# A nanobody against an AlpA-family regulator: what each mutation taught

The target is a transcriptional regulator of the AlpA family from Desulfuromonadales, possibly just one domain of it. AlpA-type proteins are small DNA-binding regulators. The binder is a nanobody of 115 residues, numbered sequentially along the chain rather than by an antibody scheme.

Target sequence: MKTQTRDNKNTETPATAEPFVSVKIAAEFLGIPENTCYKLALSRKVPSYKAGKLRRFKLSELAAWMESNRVAAGE

Starting nanobody sequence: EVQLVESGGGLVQAGESLRLSCAASGSTEDIVLYGWYRQPPGKQREGVAAIIFGVSEFYAESVKGRFAISKANAKNTVYLQMNSLRPEDTAVYYCKVMGPFGSYWGQGTQVTVSS

A model of the two together, with the target as the first chain:
């Protein structure tokens, strides 16, 4: 059952948006070295955002990216 | 340091519901992600649901529409409401938290769904 408490649309403000995270936090989430995460972002193999010279990430987008790259194992 | 205590597992019949709880204690102010993972018999541990910064929710495709994650901020407790359970949901369910400190895992709670 869906509720309205998480994504209430009466007034949409930046304060309800998911914060961006650094490459350090993104790499921890993905379980890979920080430099590997950065290289994947530079080559556009993971979702990322440019903030000047820095790369930023949304963990929800990384989670969705991981799900879309799922390789079914022989069960 | 963060300590996690999971509860709410058990044996149920297909179609029934369970609610898992995970109470976090210790240095909890830096947690950015609360999540539920599961390990089915003979399979790898897999992600089930997560709350990220308390504003975003993620669900594995296999549980969307059936499972709901929520958090009681005053209790530092995250819940997983599992509805319309199926035998393939049988697994040990683990709570995980993540932040700048890295990650901590709970001990796991068994959920068994009989047909």
């Amino acid at each position: 059952m869906k509720t309205q408490t998480r994504d209430n649309k009466n007034t949409e403000t930046p304060a309800t948006a998911e914060p961006f995270v650094s490459v350090k936090i993104a790499a921890e989430f993905l379980g890979i070295p920080e430099n590997t995460c950065y290289k994947l972002a530079l080559s556009r193999k993971v979702p990322s955002y440019k903030a000047g010279k820095l790369r930023r990430f949304k963990l929800s987008e990384l989670a969705a990216w991981m799900e879309s790259n799922r390789v079914a194992a022989g069960e | 340091e963060v300590q996690l205590v999971e509860s709410g597992g058990g044996l149920v019949q297909a179609g029934e519901s369970l609610r898992l709880s995970c109470a976090a204690s210790g240095s909890t102010e830096d947690i950015v992600l609360y999540g539920w993972y599961r390990q089915p018999p003979g399979k790898q541990r897999e992600g089930v649901a997560a709350i990220i910064f308390g504003v975003s929710e993620f669900y594995a495709e296999s549980v969307k529409g059936r499972f709901a994650i929520s958090k009681a901020n005053a209790k530092n407790t995250v819940y997983l409401q599992m509805n319309s359970l199926r035998p393939e949901d049988t697994a040990v369910y683990y709570c995980k938290v993540m932040g700048p400190f890295g990650s901590y895992w709970g001990q796991g709670t068994q959920v068994t769904v009989s047909s």

The site on the target combines a loop, residues 16 to 22, with the faces of two nearby helices. Phe29 and Leu59 offer a greasy surface, while Lys24, Glu28 and Arg56 supply charge. In the starting model, the nanobody's Leu33 in CDR1 packed on target Phe29. From CDR2, Ile52 covered Glu18, Leu59 and Ser60, Phe53 sat against Pro19 and Val21, and Phe58 reached Ala63. From CDR3, Met98 lay on Glu28, Phe29 and Leu59, and Ser103 hydrogen-bonded to Glu28.

The structures are computer models, and the direction of every binding change was likewise predicted by computation, never confirmed by measurement.

## 1. Gly54Ala and Ser103Leu

The first variant carried Gly54Ala in CDR2 and Ser103Leu in CDR3. Predicted effect: unfavorable for binding, so the parent sequence stayed as it was. Gly54 had made no steady contact with the target, whereas Ser103 had hydrogen-bonded to target Glu28. The variant could not be modelled with confidence, so its new contacts are unknown. Leucine's side chain cannot form a hydrogen bond, which may have contributed, but the two mutations were not separated.

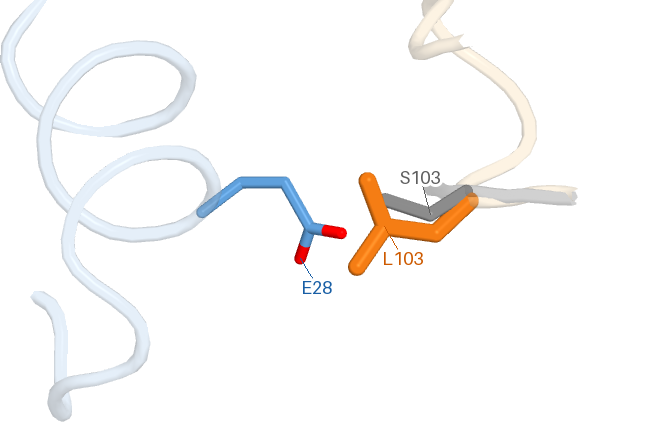
Close-up of Ser103Leu near target Glu28, with the variant laid onto the earlier pose; the old side chain is gray, the new one orange and the target's residues blue. These views use one predicted model apiece and draw its polar contacts as dashes; only those that persist from model to model count as bonds in the text.

## 2. Ile52Leu and Pro100Ser

Next came Ile52Leu in CDR2 and Pro100Ser in CDR3. Compared with the parent sequence, this variant was predicted to reduce affinity for the target, and neither mutation was kept. Ile52 had packed on target Glu18, Leu59 and Ser60, while Pro100 only grazed Lys24 and Ile25. No reliable pose emerged for the variant. Leucine is as greasy as isoleucine but branches differently, so shape may matter at position 52, though Pro100Ser could equally have played a part.

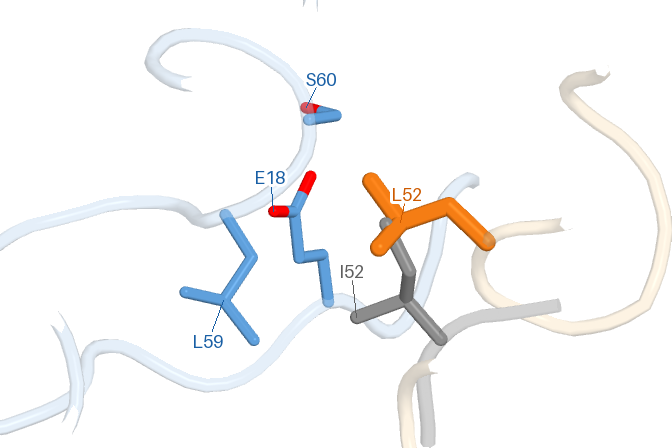
Close-up of Ile52Leu with target residues Glu18, Leu59 and Ser60.

## 3. Ser103Ala

This variant had a single mutation, Ser103Ala in CDR3. Regarding the target, it was predicted to be a worse binder than the parent sequence, which was retained. Ser103 had hydrogen-bonded to target Glu28. The model of the variant was again too uncertain to show what replaced that contact, but alanine has no hydroxyl group with which to make it. With nothing else changed, the predicted loss belongs to this mutation, and the missing hydrogen bond is a plausible reason.

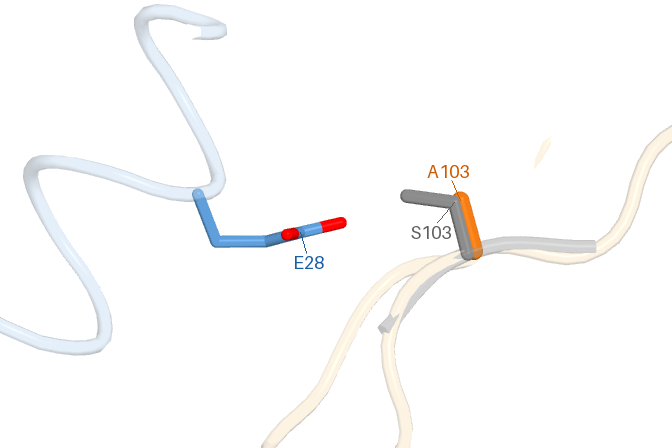
Close-up of Ser103Ala near target Glu28, with the variant laid onto the earlier pose.

## 4. Phe53Ile and Ser103Asp

Here Phe53Ile in CDR2 was paired with Ser103Asp in CDR3. The pair was predicted to reduce affinity for the target, and the parent sequence was unchanged. Phe53 had packed on target Pro19 and Val21, and Ser103 had hydrogen-bonded to Glu28. The variant's own contacts could not be modelled confidently. Aspartate would bring a negative charge towards the negative Glu28, a likely source of repulsion, but the loss of the aromatic ring at position 53 was not tested separately.

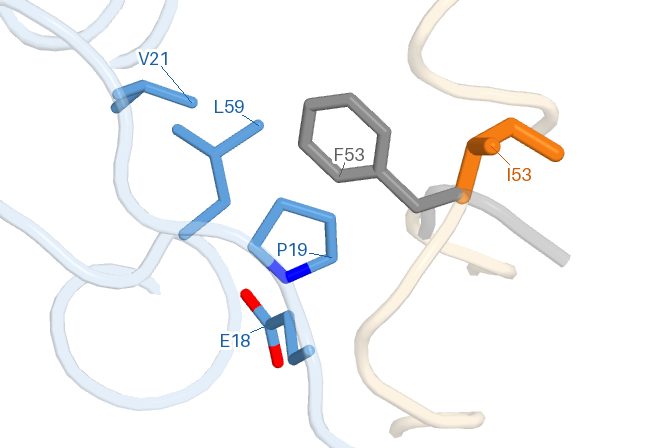
Close-up of Phe53Ile with target residues Glu18, Pro19, Val21 and Leu59, with the variant laid onto the earlier pose.

## 5. Met98Leu

One change was made to the binder: Met98Leu in CDR3. The predicted outcome for binding was an improvement, and Leu98 was carried into the parent sequence. Met98 had packed on target Glu28, Phe29 and Leu59. Leu98 kept the first two contacts but not the one with Leu59, while the nanobody's Ser103 now also packed on Glu28. Leucine remains hydrophobic, which suits Phe29, but the contacts alone do not explain why it should be better than methionine.

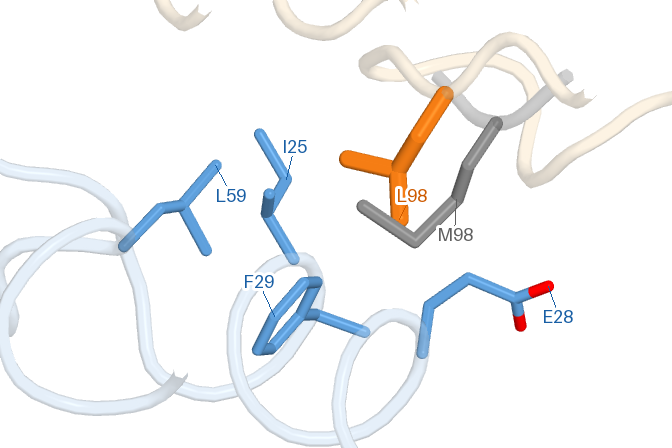
Close-up of Met98Leu with target residues Ile25, Glu28, Phe29 and Leu59.

## 6. Phe101Glu and Gly102Asn

Two neighbors in CDR3 changed together, Phe101Glu and Gly102Asn. Compared with the parent sequence, they were predicted to produce tighter binding, and both were kept. Phe101 had made no steady contact. Glu101 formed a salt bridge with target Arg56, and its backbone hydrogen-bonded to Lys24. Asn102 merely brushed Lys24 and Ile25, where Gly102 had brushed Glu28.

The whole pose shifted. Val32 of the nanobody gained packing on Pro19, Val21 and Leu59, while Ile52 and Val55 lost contact with Glu18, and Phe53 lost Val21. Pairing opposite charges at Glu101 and Arg56 is the simplest explanation, although the shift and the second mutation blur the credit.

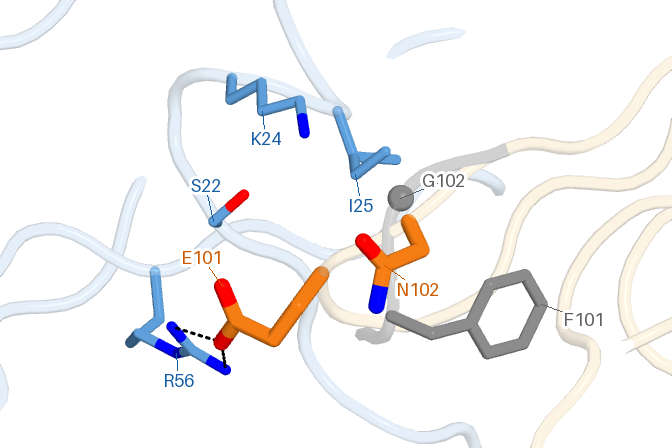
Close-up of Phe101Glu and Gly102Asn with target residues Ser22, Lys24, Ile25 and Arg56, with the old binder laid onto the new pose.

## 7. Leu33Ile, Ile52Val, Leu98Tyr and Glu101Pro

This variant combined Leu33Ile in CDR1, Ile52Val in CDR2, and Leu98Tyr and Glu101Pro in CDR3. Predicted effect: strongly unfavorable for binding, and none of the four was kept. In the parent model, Leu33, Ile52 and Leu98 all packed on target Phe29 and Leu59, with Ile52 also touching Ser60 and Leu98 touching Ile25. Glu101 held its salt bridge with Arg56.

The variant gave no trustworthy pose. Proline has no charge and cannot replace that salt bridge, but with three core residues altered as well, the large loss cannot be assigned to any one mutation.

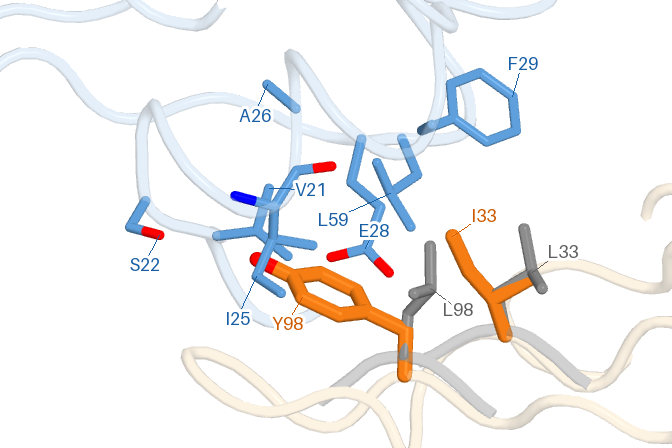
Close-up of Leu98Tyr and Leu33Ile with target residues Val21, Ser22, Ile25, Ala26, Glu28, Phe29 and Leu59, with the variant laid onto the earlier pose.

## 8. Val55Asp and Ser103Ile

Val55Asp in CDR2 was joined by Ser103Ile in CDR3. Compared with the parent sequence, this variant was predicted to enhance affinity for the target, and both mutations were carried forward. Val55 had only skimmed target Asn10 and Thr13, and Asp55 made no steady contact. Ser103 gave up its hydrogen bond to Glu28, but Ile103 packed on both Lys24 and Glu28.

Elsewhere, Ile52 lost Ser60, and Leu98 lost Phe29 and Leu59. The broader hydrophobic side chain of Ile103 may have compensated by covering more of the helix. The contacts do not settle why isoleucine fared well where leucine, in the original pose and with a different partner, had not.

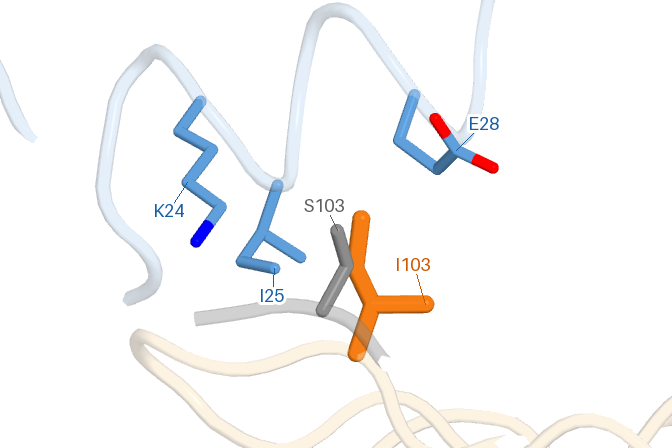
Close-up of Ser103Ile with target residues Lys24, Ile25 and Glu28.

## 9. Asp30Asn

The only mutation here was Asp30Asn in CDR1. Regarding the target, the variant was predicted to be about as good a binder as the parent sequence, and Asp30 was retained. Both side chains lightly touched target Pro19 and did little else. Asparagine is close to aspartate in size but uncharged, so the negative charge at position 30 probably contributed little.

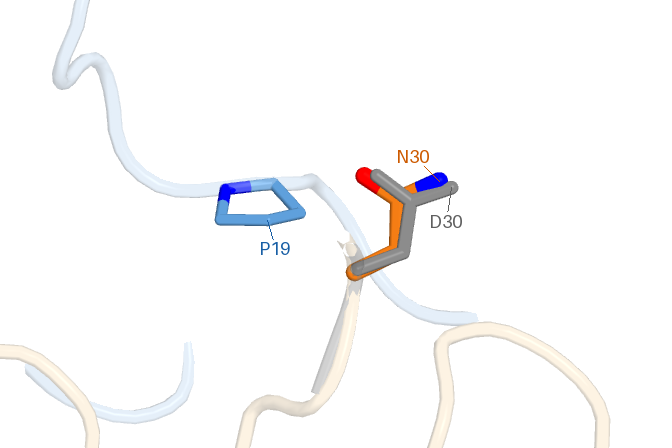
Close-up of Asp30Asn near target Pro19.

## 10. Gly54Phe, Ser56Gln, Gly99Val and Ile103Thr

Four mutations were combined: Gly54Phe and Ser56Gln in CDR2, with Gly99Val and Ile103Thr in CDR3. Together they were predicted to reduce affinity for the target by a large margin, and the parent sequence stood. Gly54 and Ser56 had made no steady contact, Gly99 had skimmed target Ile25, and Ile103 had packed on Lys24 and Glu28. The variant's pose was too uncertain to interpret. Threonine is less hydrophobic than isoleucine and might pack less well, but the added bulk at both glycines is just as open to suspicion.

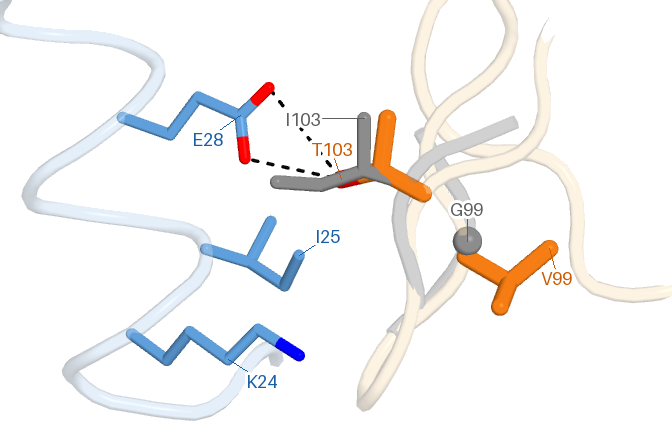
Close-up of Ile103Thr and Gly99Val with target residues Lys24, Ile25 and Glu28.

## 11. Asp30Ser and Phe53Val

Two changes were made to the binder: Asp30Ser in CDR1 and Phe53Val in CDR2. The predicted outcome for binding was a decline, so neither was adopted. Phe53 had packed on target Ala17, Glu18 and Pro19, whereas Val53 kept only Glu18. Ser30 lost even the faint touch Asp30 had made on Pro19, and the pose shifted. Valine is much smaller than phenylalanine, which fits the reduced coverage of the loop.

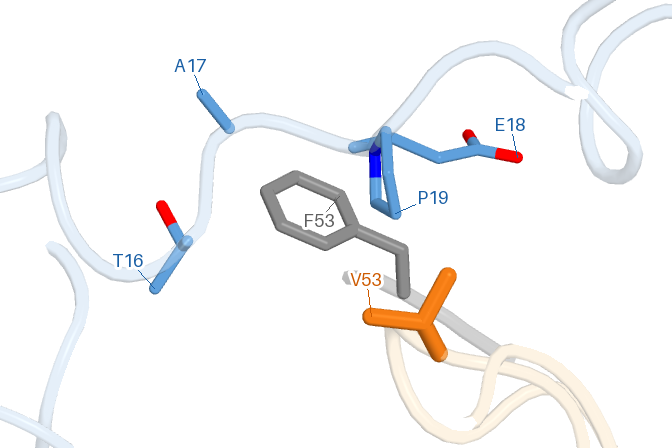
Close-up of Phe53Val with target residues Thr16, Ala17, Glu18 and Pro19.

## 12. Phe53Val and Pro100Thr

Phe53Val returned, this time with Pro100Thr in CDR3. Compared with the parent sequence, the pair was predicted to produce looser binding, and both were dropped. Val53 again kept Glu18 but lost Ala17 and Pro19. Thr100 preserved the backbone-to-backbone hydrogen bond with target Ser22, lost a second backbone hydrogen bond to that residue, and gained packing on Pro19 and Val21. The smaller side chain at position 53 is the likelier weakness, since Thr100 made up for some of what it lost.

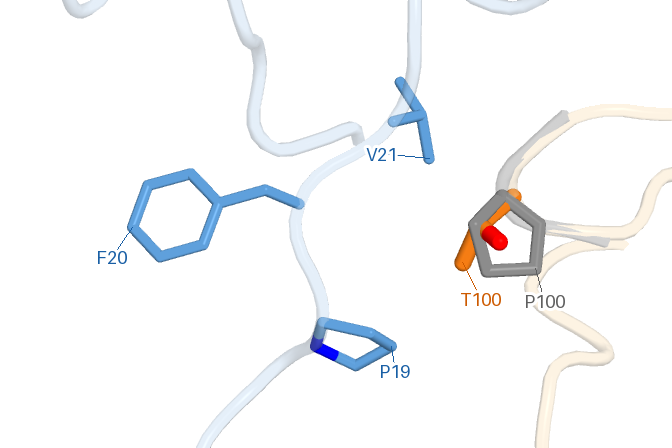
Close-up of Pro100Thr with target residues Pro19, Phe20 and Val21.

## 13. Asp30Ser, Val32Ala, Leu33Met and Pro100Thr

This variant brought together Asp30Ser, Val32Ala and Leu33Met in CDR1 with Pro100Thr in CDR3. Predicted effect: favorable for binding, and all four entered the parent sequence. Ser30 packed on target Pro19, which Asp30 had only brushed. Ala32 kept Leu59 but gave up Pro19 and Val21, and Met33 stayed on Phe29. Thr100 packed on Val21 and kept its backbone pairing with Ser22. Ile52 regained Ser60, and Leu98 regained Phe29.

Asp30Ser and Pro100Thr had each appeared earlier beside Phe53Val. Their success here, with Phe53 intact, suggests that the smaller valine was the shared problem. Which of the four mutations helped remains unresolved.

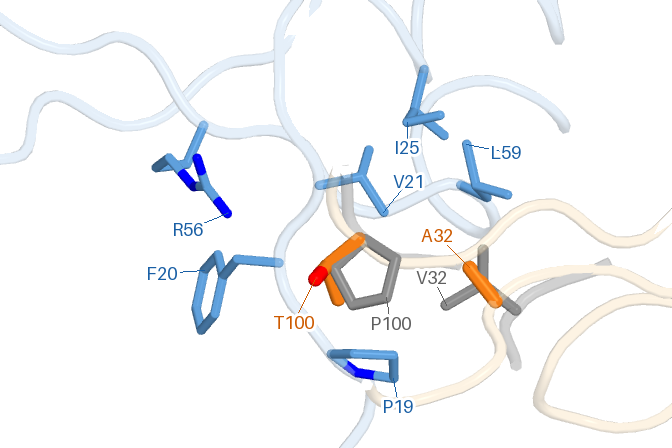
Close-up of Pro100Thr and Val32Ala with target residues Pro19, Phe20, Val21, Ile25, Arg56 and Leu59.

## 14. Met33Trp, Phe53His, Glu101His and Ile103His

The mutations were Met33Trp in CDR1, Phe53His in CDR2, and Glu101His and Ile103His in CDR3. Compared with the parent sequence, the variant was predicted to reduce affinity for the target, and none was kept. There were gains: Trp33 added Leu59 to Phe29, His53 hydrogen-bonded to Thr16 and still packed on the loop, His103 hydrogen-bonded to Glu28, and Asn102 hydrogen-bonded to Lys24.

Against these, His101 lost the salt bridge with Arg56, Phe58 lost Phe29 and Ala63, and Lys96 no longer packed on Glu28. Histidine lacks glutamate's negative charge, so losing the Arg56 pairing may have outweighed the new polar contacts.

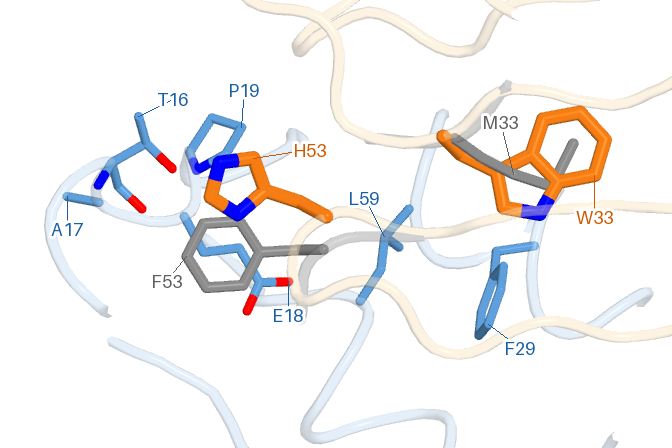
Close-up of Phe53His and Met33Trp with target residues Thr16, Ala17, Glu18, Pro19, Phe29 and Leu59, with the old binder laid onto the new pose.

## 15. Thr100Met and Glu101Asp

Two adjacent CDR3 residues changed, Thr100Met and Glu101Asp. Regarding the target, the variant was predicted to be about as good a binder as the parent sequence, which was left unaltered. Met100 packed on target Pro19 and Phe20 instead of Val21 and kept the backbone pairing with Ser22. Asp101 kept the salt bridge with Arg56, while Ser30 lost Pro19. Aspartate carries the same charge as glutamate, which fits the small overall effect.

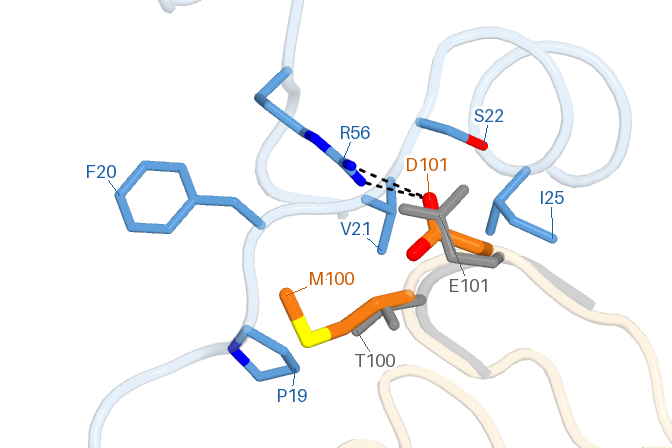
Close-up of Thr100Met and Glu101Asp with target residues Pro19, Phe20, Val21, Ser22, Ile25 and Arg56.

## 16. Ser30Tyr, Phe53Leu, Lys96Met and Leu98Phe

This variant joined Ser30Tyr in CDR1, Phe53Leu in CDR2, and Lys96Met and Leu98Phe in CDR3. The combination was predicted to reduce affinity for the target, and the parent sequence was kept. Lys96 had formed a salt bridge with target Glu28, and Met96 made no steady contact. Leu53 only grazed the loop that Phe53 had packed on, and Tyr30 only grazed Pro19. Phe98 held the same three residues as Leu98, and the backbone of Glu101 gained a hydrogen bond to Lys24. Methionine's lack of charge explains the lost salt bridge, though not necessarily the whole decline.

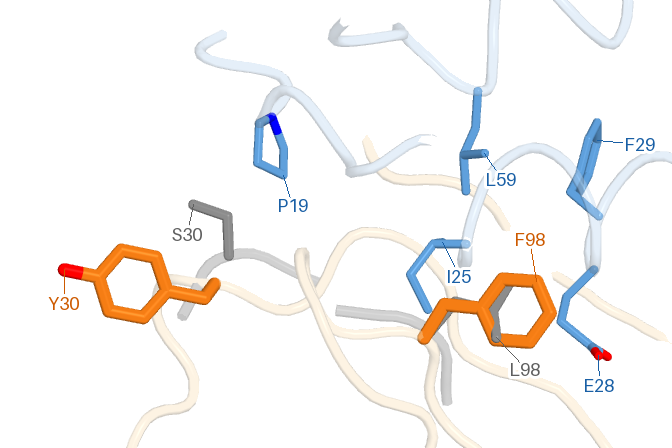
Close-up of Leu98Phe and Ser30Tyr with target residues Pro19, Ile25, Glu28, Phe29 and Leu59.

## The final design

The best design was the variant from the thirteenth round, predicted to bind far better than the starting nanobody. Its modelled interface carries moderate confidence.

Final nanobody sequence: EVQLVESGGGLVQAGESLRLSCAASGSTESIAMYGWYRQPPGKQREGVAAIIFGDSEFYAESVKGRFAISKANAKNTVYLQMNSLRPEDTAVYYCKVLGTENIYWGQGTQVTVSS

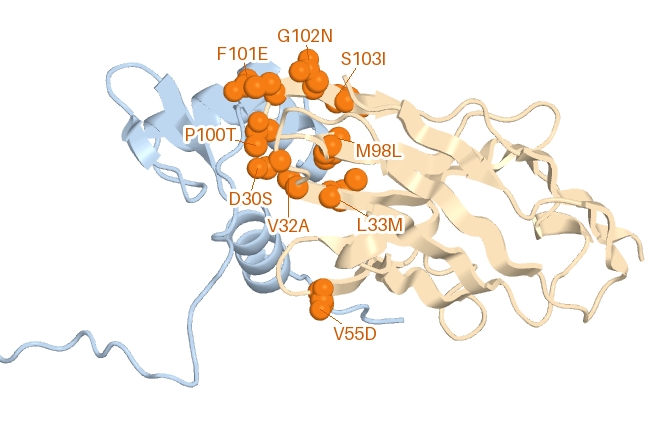
The whole final complex, with the target in pale blue, the binder in pale orange and the side chains that differ from the start shown as orange spheres.

## What this target wants from a binder

The predictions favor a hydrophobic center flanked by matched charges. Leucine at position 98 is the best-supported core choice, having beaten methionine on its own. Around it, Ile52, Phe58 and a flexible hydrophobic residue at position 33, leucine or methionine, cover target Phe29 and its surroundings. Replacements at position 52, even conservative ones, appeared only in weaker variants, always with other mutations.

Phe53 deserves protection. Isoleucine, valine, leucine and histidine there all coincided with predicted losses, though never alone. A large aromatic ring seems to suit the target's loop around Ala17 and Glu18.

Charge should be complementary. An acidic residue at position 101 faces Arg56, with glutamate and aspartate apparently interchangeable, and Lys96 pairs with Glu28. Proline or histidine at 101, and methionine at 96, gave up those charges in variants that declined.

Position 103 depends on context. Serine was better than alanine in the original pose, but isoleucine accompanied an improvement after the pose had shifted. Position 100 accepts threonine or methionine while its backbone pairs with Ser22, and position 30 tolerates small polar residues. The predictions advise against shrinking Phe53, removing the charges opposite Arg56 and Glu28, or changing several core residues at once.